# Editing a minibinder against the ribonuclease P protein

The target was the ribonuclease P protein component from the Bacteroidota/Chlorobiota group.

Target sequence: MKKGQSSQYSRLVGQRLRLPRAAILRGKERFQTLFSSSTVLRQPHVQLRFRVSPSSEPSQQTAFVVSKRHGNAVTRNRLKRQMRECYRRNQHAWRMEPDLQPTPHRSNALAVDALFMIQSSHVEPSQLETEMLTLMANGQERLKTWVHG

Starting minibinder: DREELLEEIKEELRELVAEFFKNSRENKYTFEEFEESLEELVKDFKKEKKKYDEDAQDELFDAFVEMVLEELENDEEIEIVFKVFSKVFSQ

Predicted structure:
């Protein structure tokens, strides 16, 4: 049963955040899709695990994980924030352009479920951003191969 | 009140997950022993969360997944966790 009510957080902000709550990976069905089959891409300090599914509208849900071995809560929250901000500024990298879809249909959307995980906390912010961008670019190339296949 | 109860349940769950990983590392589980014991933990969680309504089950699922992922130290553990999650939660 759906409740049909807006989230408290989105109402309280008052100003549109660039990464909305709907973009956060949540729920058994989306996580289960990722657990059962995902593509793994790696960089020295961060990895990306993701899965693509057909959808009537674009949907990008992403989670950011930092293991306890990488530091205290302050350090882990900083790393999560850095990954989230980099993703937010570049989230369009997952959008498939119409000419990359083989179907003649008007709908050309994909649902992407993604998980970014820190591999090592010994990374400068600029290097982490470079690695995140590389992962997203390589992920987009995998989307093209998957679609055209 | 409801939020308070749910947060208490999440804290108990966090302690359970933390204790599992502590025991696994102190007893130097092989990857096979880790996988078998993790499967038991995940099955127990799946069973226990059914005692709650659907909204609470969703929140507990998300929390449990995050708590487990935060404990992982290497790629082998990640692969095993994904395998076990896929197996147990698909049933």
């Amino acid at each position: 049963m759906k409740k049909g009510q807006s989230s408290q957080y989105s109402r309280l902000v008052g100003q549109r955040l660039r990464l909305p709550r709907a973009a956060i990976l949540r729920g058994k069905e989306r996580f289960q899709t990722l657990f059962s089959s995902s593509t793994v891409l790696r960089q020295p300090h961060v990895q990306l695990r993701f899965r693509v599914s057909p959808s009537s509208e674009p949907s990008q849900q992403t989670a950011f994980v930092v293991s306890k071995r990488h530091g205290n809560a302050v350090t882990r929250n900083r790393l999560k924030r850095q990954m989230r901000e980099c993703y937010r500024r570049n989230q369009h990298a997952w959008r498939m352009e119409p000419d990359l879809q083989p179907t003649p249909h008007r709908s050309n959307a994909l649902a992407v479920d993604a998980l970014f995980m820190i591999q090592s906390s010994h990374v400068e912010p600029s290097q982490l951003e470079t690695e995140m961008l590389t992962l997203m670019a390589n992920g987009q190339e995998r989307l093209k191969t998957w679609v055209h296949g | 009140d409801r939020e308070e109860l749910l947060e208490e349940i999440k804290e108990e769950l966090r302690e359970l997950v933390a204790e599992f990983f502590k025991n696994s590392r102190e007893n130097k589980y092989t990857f096979e022993e880790f996988e078998e014991s993790l499967e038991e933990l995940v099955k127990d969680f799946k069973k226990e969360k059914k005692k709650y309504d659907e909204d609470a089950q969703d929140e507990l699922f998300d929390a449990f997944v995050e708590m487990v992922l935060e404990e992982l130290e290497n790629d082998e553990e990640i692969e095993i966790v994904f395998k076990v999650f896929s197996k147990v939660f698909s049933q």

All structures and binding outcomes here were computed predictions, not measurements.

## 1. F85->M, S86->A and F89->L

Against the target, the mutant with F85->M, S86->A and F89->L in binder helix 4 was predicted to perform better than the starting design. M85 kept the contact with target F35. A86 also stayed against target F35, trading a backbone hydrogen bond to target Q32 for contact with target S36. Where F89 had only grazed target K28 and Q32, L89 settled against both and against F35.

A closer nonpolar fit probably helped, although no single edit could be credited. This mutant became the baseline, the design on which further edits were made.

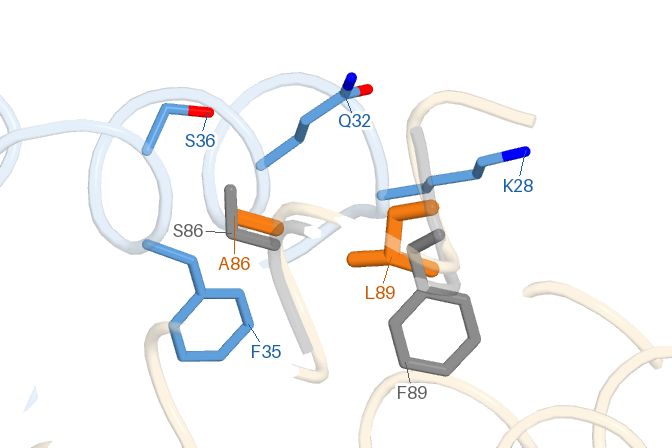
S86->A and F89->L beside target K28, Q32, F35 and S36, with old side chains gray, new ones orange and target residues blue. Here and below, any dashes link polar atoms that lie close in one sampled model; a bond that most other predictions lack is treated as absent in the text.

## 2. V65->F

The model suggested that V65->F, in binder helix 3, greatly hindered recognition of the target. Like the valine, the ring lay against target F31 and F35, but the pose shifted. Binder F61 lost its packing with target G27, as did binder D62 with target R26. The site apparently lacked room for a ring, and the baseline kept valine.

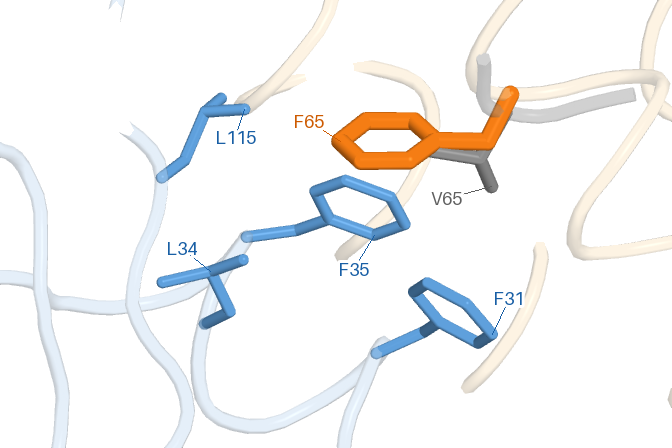
Binder V65->F near target F31, L34, F35 and L115, with the old binder laid onto the new pose.

## 3. F61->W, V65->M and E73->D

The model said that F61->W and V65->M in binder helix 3, with E73->D in the following loop, weakened the interface. F61 had covered target G27, K28 and F31, whereas W61 reached only K28. M65 and D73 kept their predecessors' contacts, but binder L69 and F82 both lost target L115. Extra bulk on helix 3 may have disturbed the fit. None of these edits was kept.

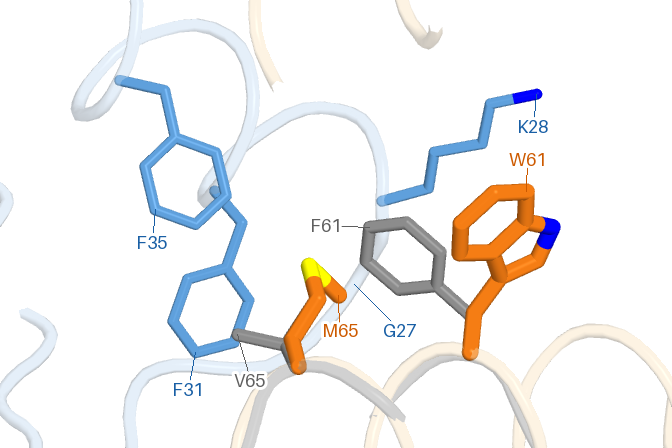
Binder V65->M and F61->W beside target G27, K28, F31 and F35.

## 4. D62->N

According to the prediction, the D62->N mutant bound about as well as the baseline. In binder helix 3, either residue rested against target R26 and hydrogen-bonded to the backbone of target G27. Asparagine has nearly the shape of aspartate, which suggested that shape and polarity mattered more here than charge. D62 stayed.

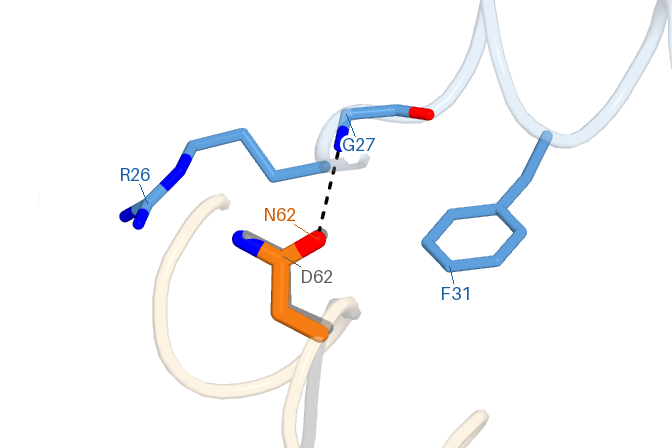
D62->N with target R26, G27 and F31.

## 5. E71->R

The predicted effect of E71->R on binding was unfavorable. At the end of binder helix 3, E71 had lain along target K68 and formed a salt bridge with it. Arginine preserved the packing but could not pair with another positive group, a likely reason for the decline. The bridge from binder E70 to target K80 also disappeared. The baseline was unchanged.

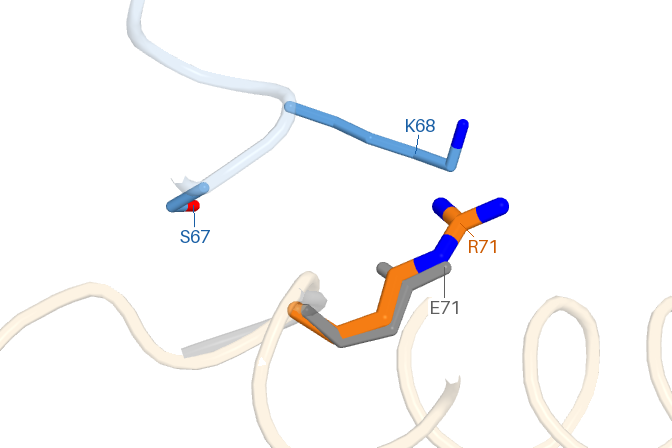
E71->R near target S67 and K68, with the old binder laid onto the new pose.

## 6. D62->W, E73->W and A86->N

It seemed that D62->W, E73->W and A86->N left predicted affinity far lower. Binder W62 gave up target R26 and the hydrogen bond to G27, lying against target F31 and A63 instead. W73 retained a backbone hydrogen bond to target R69 but lost the packing, while N86 still touched target F35 and S36.

The pose shifted, separating binder F61, V65 and I78 from target G27, F31 and R49, respectively. The larger side chains may together have displaced the binder, and all were discarded.

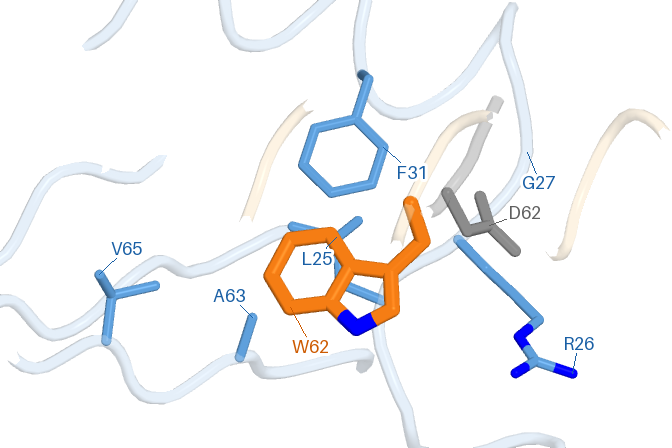
D62->W among target R26, G27, F31 and A63.

## 7. L89->E

Against the target, the L89->E form was predicted to perform worse than the baseline. The glutamate in binder helix 4 gained a salt bridge with target K28 and still touched Q32, but lost leucine's packing against target K28 and F35. A charged group pays a price for shedding water, and the new bridge apparently did not make up for the lost nonpolar contact. L89 remained.

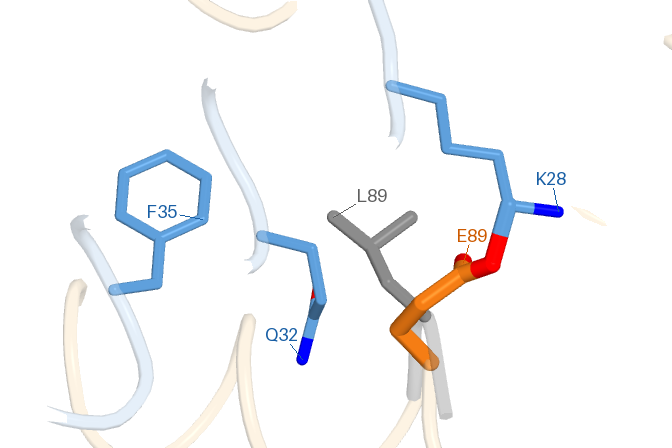
L89->E beside target K28, Q32 and F35.

## 8. A18->K

The model suggested that A18->K, in binder helix 1, hindered recognition. Alanine had only brushed target K68, and lysine found no lasting partner. Elsewhere, binder F82 lost target L115. Repulsion between the lysines was conceivable, but the contacts did not clearly explain the result. The edit was dropped.

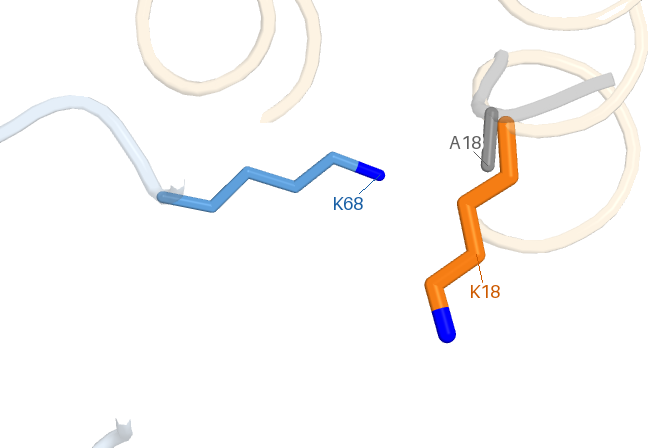
A18->K with target K68.

## 9. A86->I

In the model, A86->I greatly weakened the interface. Isoleucine added target Q32 to alanine's contacts with F35 and S36, and binder D75 gained a salt bridge with target R49. However, binder F82, one turn away on helix 4, lost target L34 and L115. The branched side chain may have wedged the helix away from that hydrophobic surface. Alanine was retained.

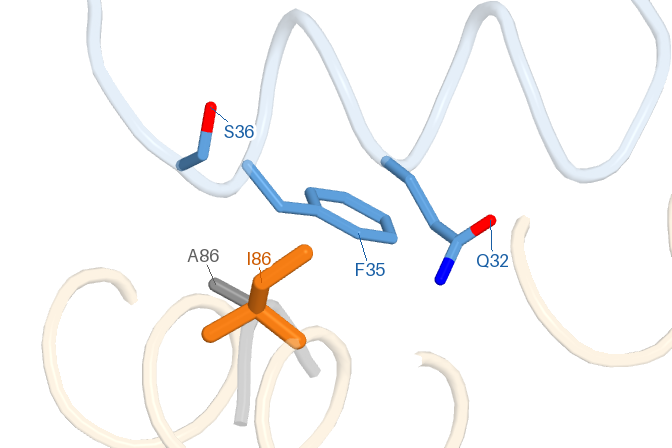
A86->I against target Q32, F35 and S36.

## 10. E70->R, D75->E and F82->L

The computed effect of E70->R, D75->E and F82->L on binding was strongly unfavorable. In binder helix 3, R70 preserved the backbone hydrogen bonds but lost the salt bridge with target K80 and brought positive charge near target K68 and R76. In helix 4, E75 added a bridge to target R49, while L82 no longer reached target L34 or L115.

Binder I78 also lost target R49, and binder L89 lost target F35. Repulsion and poorer packing were both plausible causes, and the baseline stood.

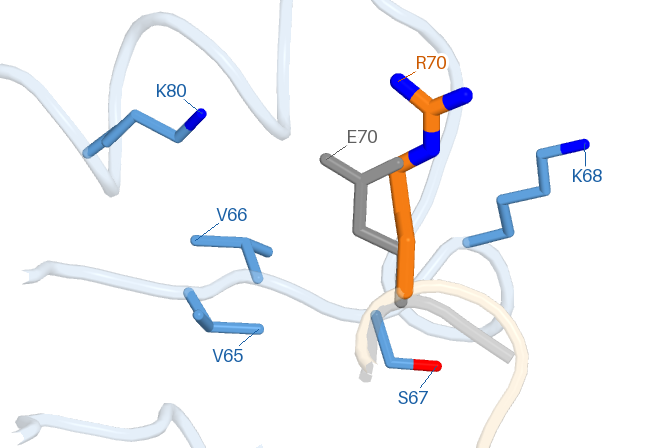
E70->R near target V65, V66, S67, K68 and K80.

## 11. K46->M

K46->M, in binder helix 2, appeared to leave predicted affinity higher. The lysine had sat close to target K28, placing like charges together. Methionine, also long and flexible but uncharged, lay against K28 instead. The gain probably came from exchanging repulsion for packing, since a lysine's hydrocarbon stem offers useful nonpolar surface. M46 joined the baseline.

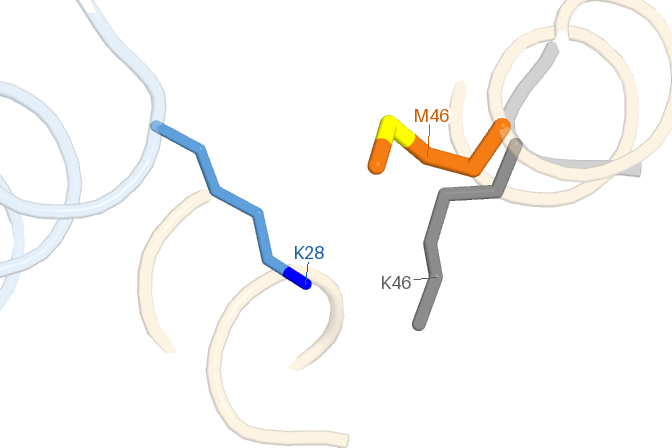
K46->M beside target K28.

## 12. F82->Y

Against the target, the F82->Y form was predicted to perform far worse than the baseline. From binder helix 4, F82 had contacted target L34, F35, R49 and L115. Tyrosine held on to F35 and R49 but lost the leucines. Its only addition was a hydroxyl, which presumably fitted poorly into this snug, largely nonpolar site. Phenylalanine stayed.

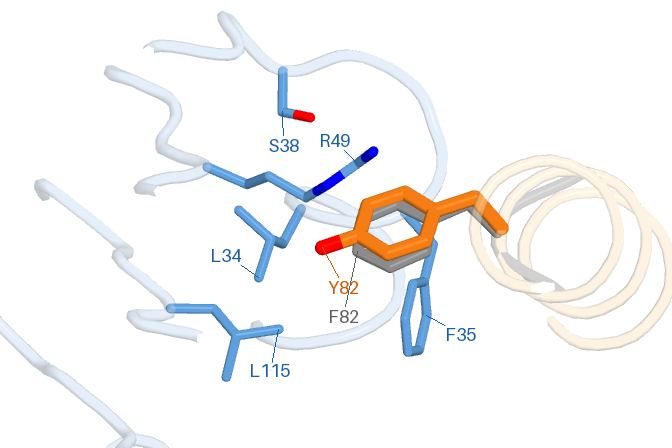
F82->Y among target L34, F35, S38, R49 and L115.

## 13. E66->Y

The model suggested that E66->Y, in binder helix 3, enhanced recognition. Glutamate had formed a salt bridge with target K80. Tyrosine instead nestled against target F31, A63 and V65 and hydrogen-bonded to the backbone of target L25, while binder D62 lost a salt bridge with target R26.

This site seemed to suit both parts of tyrosine, offering nonpolar surface for the ring and a partner for the hydroxyl. Y66 was carried forward.

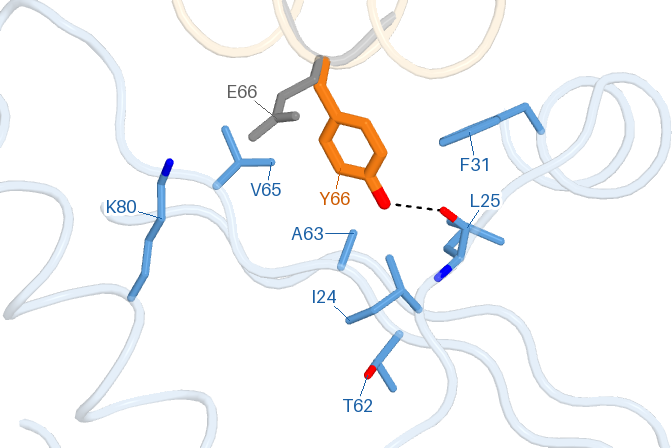
E66->Y with target L25, F31, A63, V65 and K80.

## 14. L69->A, I78->T and L89->D

The model said that L69->A, I78->T and L89->D severely weakened the interface. In the baseline, binder L69 on helix 3 had touched target V65 and L115. On helix 4, I78 had met target R49 and M117, and L89 had met target K28, Q32 and F35.

The mutant could not be placed reliably, so its contacts were unknown. Stripping hydrophobic surface from both helices was the likely cause. The edits were rejected.

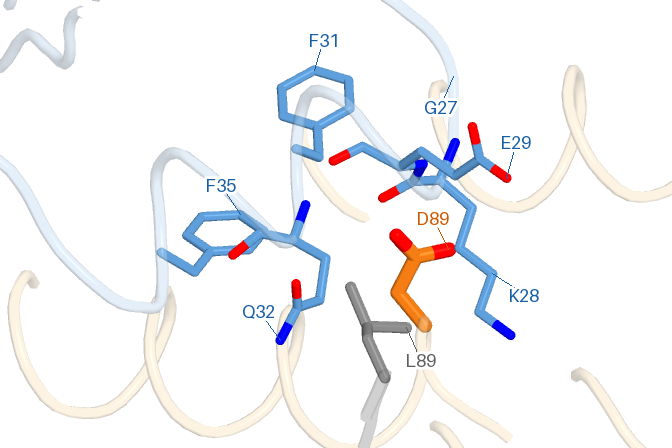
L89->D near target K28, Q32 and F35, with the mutant laid onto the earlier design's pose.

## 15. E70->D

According to the prediction, the E70->D mutant bound much as the baseline did. The shorter residue in binder helix 3 kept the backbone-to-backbone hydrogen bond with target K68, but lost the hydrogen bond to target S67 and the salt bridge with K80. Those lost interactions seemed to contribute little on balance. E70 stayed.

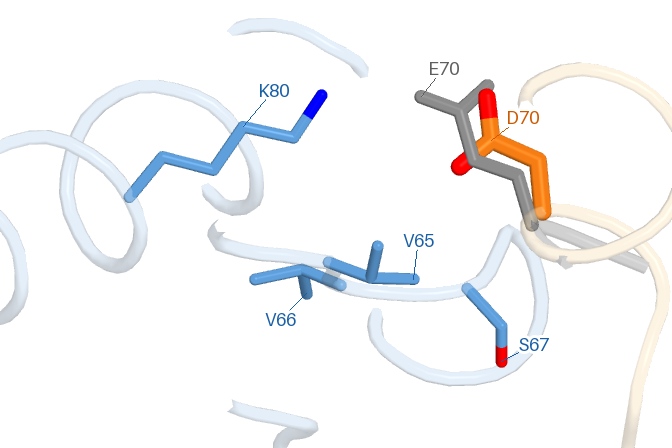
E70->D beside target V65, V66, S67 and K80.

## 16. Y66->S

The modelled effect of Y66->S on binding was unfavorable. Serine made no persistent contact from binder helix 3, giving up the packing with target F31, A63 and V65 and the hydrogen bond to target L25. A hydroxyl was apparently of little use without the ring's reach and surface. The baseline kept tyrosine.

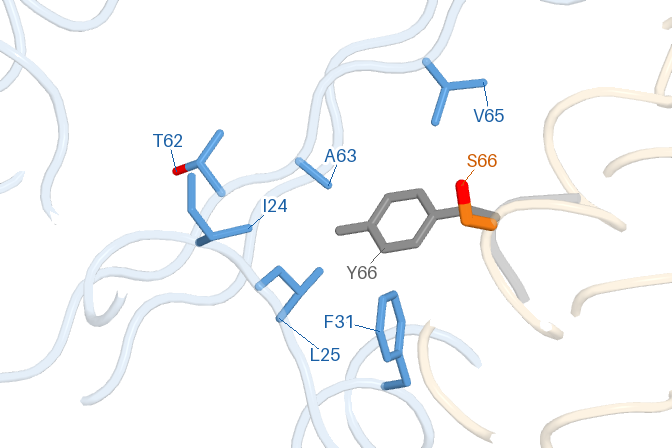
Y66->S near target L25, F31, A63 and V65.

## 17. D62->G, Y66->F and E70->A

It seemed that D62->G, Y66->F and E70->A, all in binder helix 3, left expected affinity lower. G62 lost target R26 and G27 and merely skimmed F31. F66 preserved the ring packing without the hydrogen bond to target L25, and A70 kept only its backbone bond with target K68.

Binder D58 gained a salt bridge with target R26, and binder D75 a hydrogen bond to target Q119, but binder F61 and F82 lost target G27 and L34, respectively. The missing polar contacts, or glycine's tendency to loosen helices, could have been responsible. Nothing was carried forward.

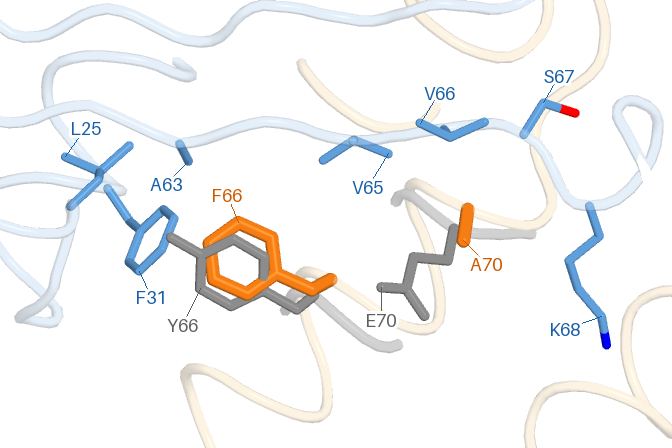
Y66->F and E70->A with target L25, F31, A63, V65, S67 and K68.

## 18. V65->Y, D75->E and F82->Y

Against the target, the binder with V65->Y, D75->E and F82->Y was predicted to perform far worse than the baseline. Y65 still met target F31 and F35, and E75 still paired with target R42 and Q47. Y82 again lost target L34 and L115, and binder L69, I78 and A86 lost target L115, R49 and F35, respectively.

F82->Y had been very damaging alone and might have sufficed here, although a ring at binder position 65 had also fared badly. The baseline was retained.

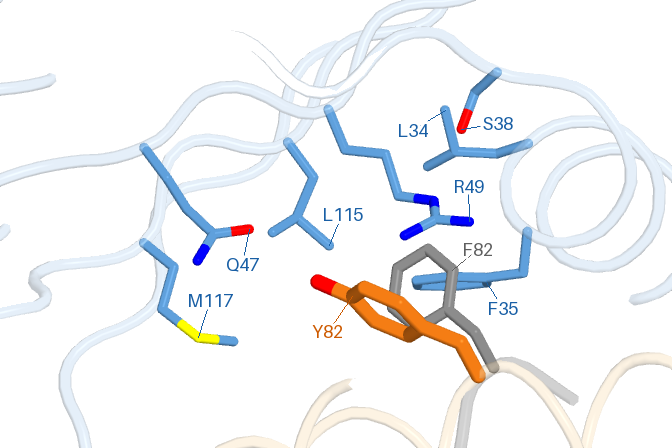
F82->Y among target L34, F35, R49, L115 and M117.

## What the target wanted from a binder

The best design carried K46->M, E66->Y, F85->M, S86->A and F89->L. It was predicted to bind far better than the starting design, with a confidently modelled interface.

Final sequence: DREELLEEIKEELRELVAEFFKNSRENKYTFEEFEESLEELVKDFMKEKKKYDEDAQDELFDAFVYMVLEELENDEEIEIVFKVMAKVLSQ

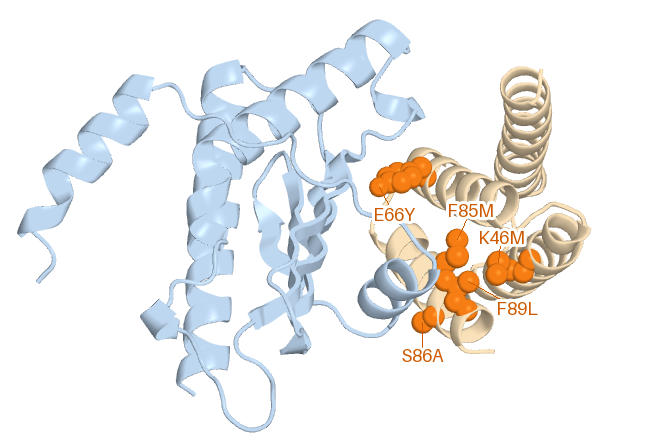
The final complex, with the target pale blue, the binder pale orange and side chains that differ from the start as orange spheres.

The predictions favored a closely fitted hydrophobic face on binder helices 3 and 4, covering target F31, L34, F35, V65 and L115. Single edits gave the clearest preferences on the binder: phenylalanine at 82, compact valine at 65, small alanine at 86, leucine at 89, and a tyrosine at 66 able to reach the target backbone. Uncharged methionine at 46 suited the approach to target K28. Binder F61, L69, I78 and M85 completed the face, although they were tested only in combinations.

Around this face, the predictions favored an acid at binder position 71, opposite target K68, and tolerated asparagine at 62 or aspartate at 70. Binder D75 and E79 paired with target R42 and R49, and the backbone of binder loop residues 72 and 73 bonded to target S67 and R69, but their separate contributions were not established.

The predictions disfavored extra bulk at binder positions 65 and 86, a hydroxyl on the ring at 82, positive charge near the target's basic residues, and the sacrifice of well-fitted nonpolar contacts for a salt bridge.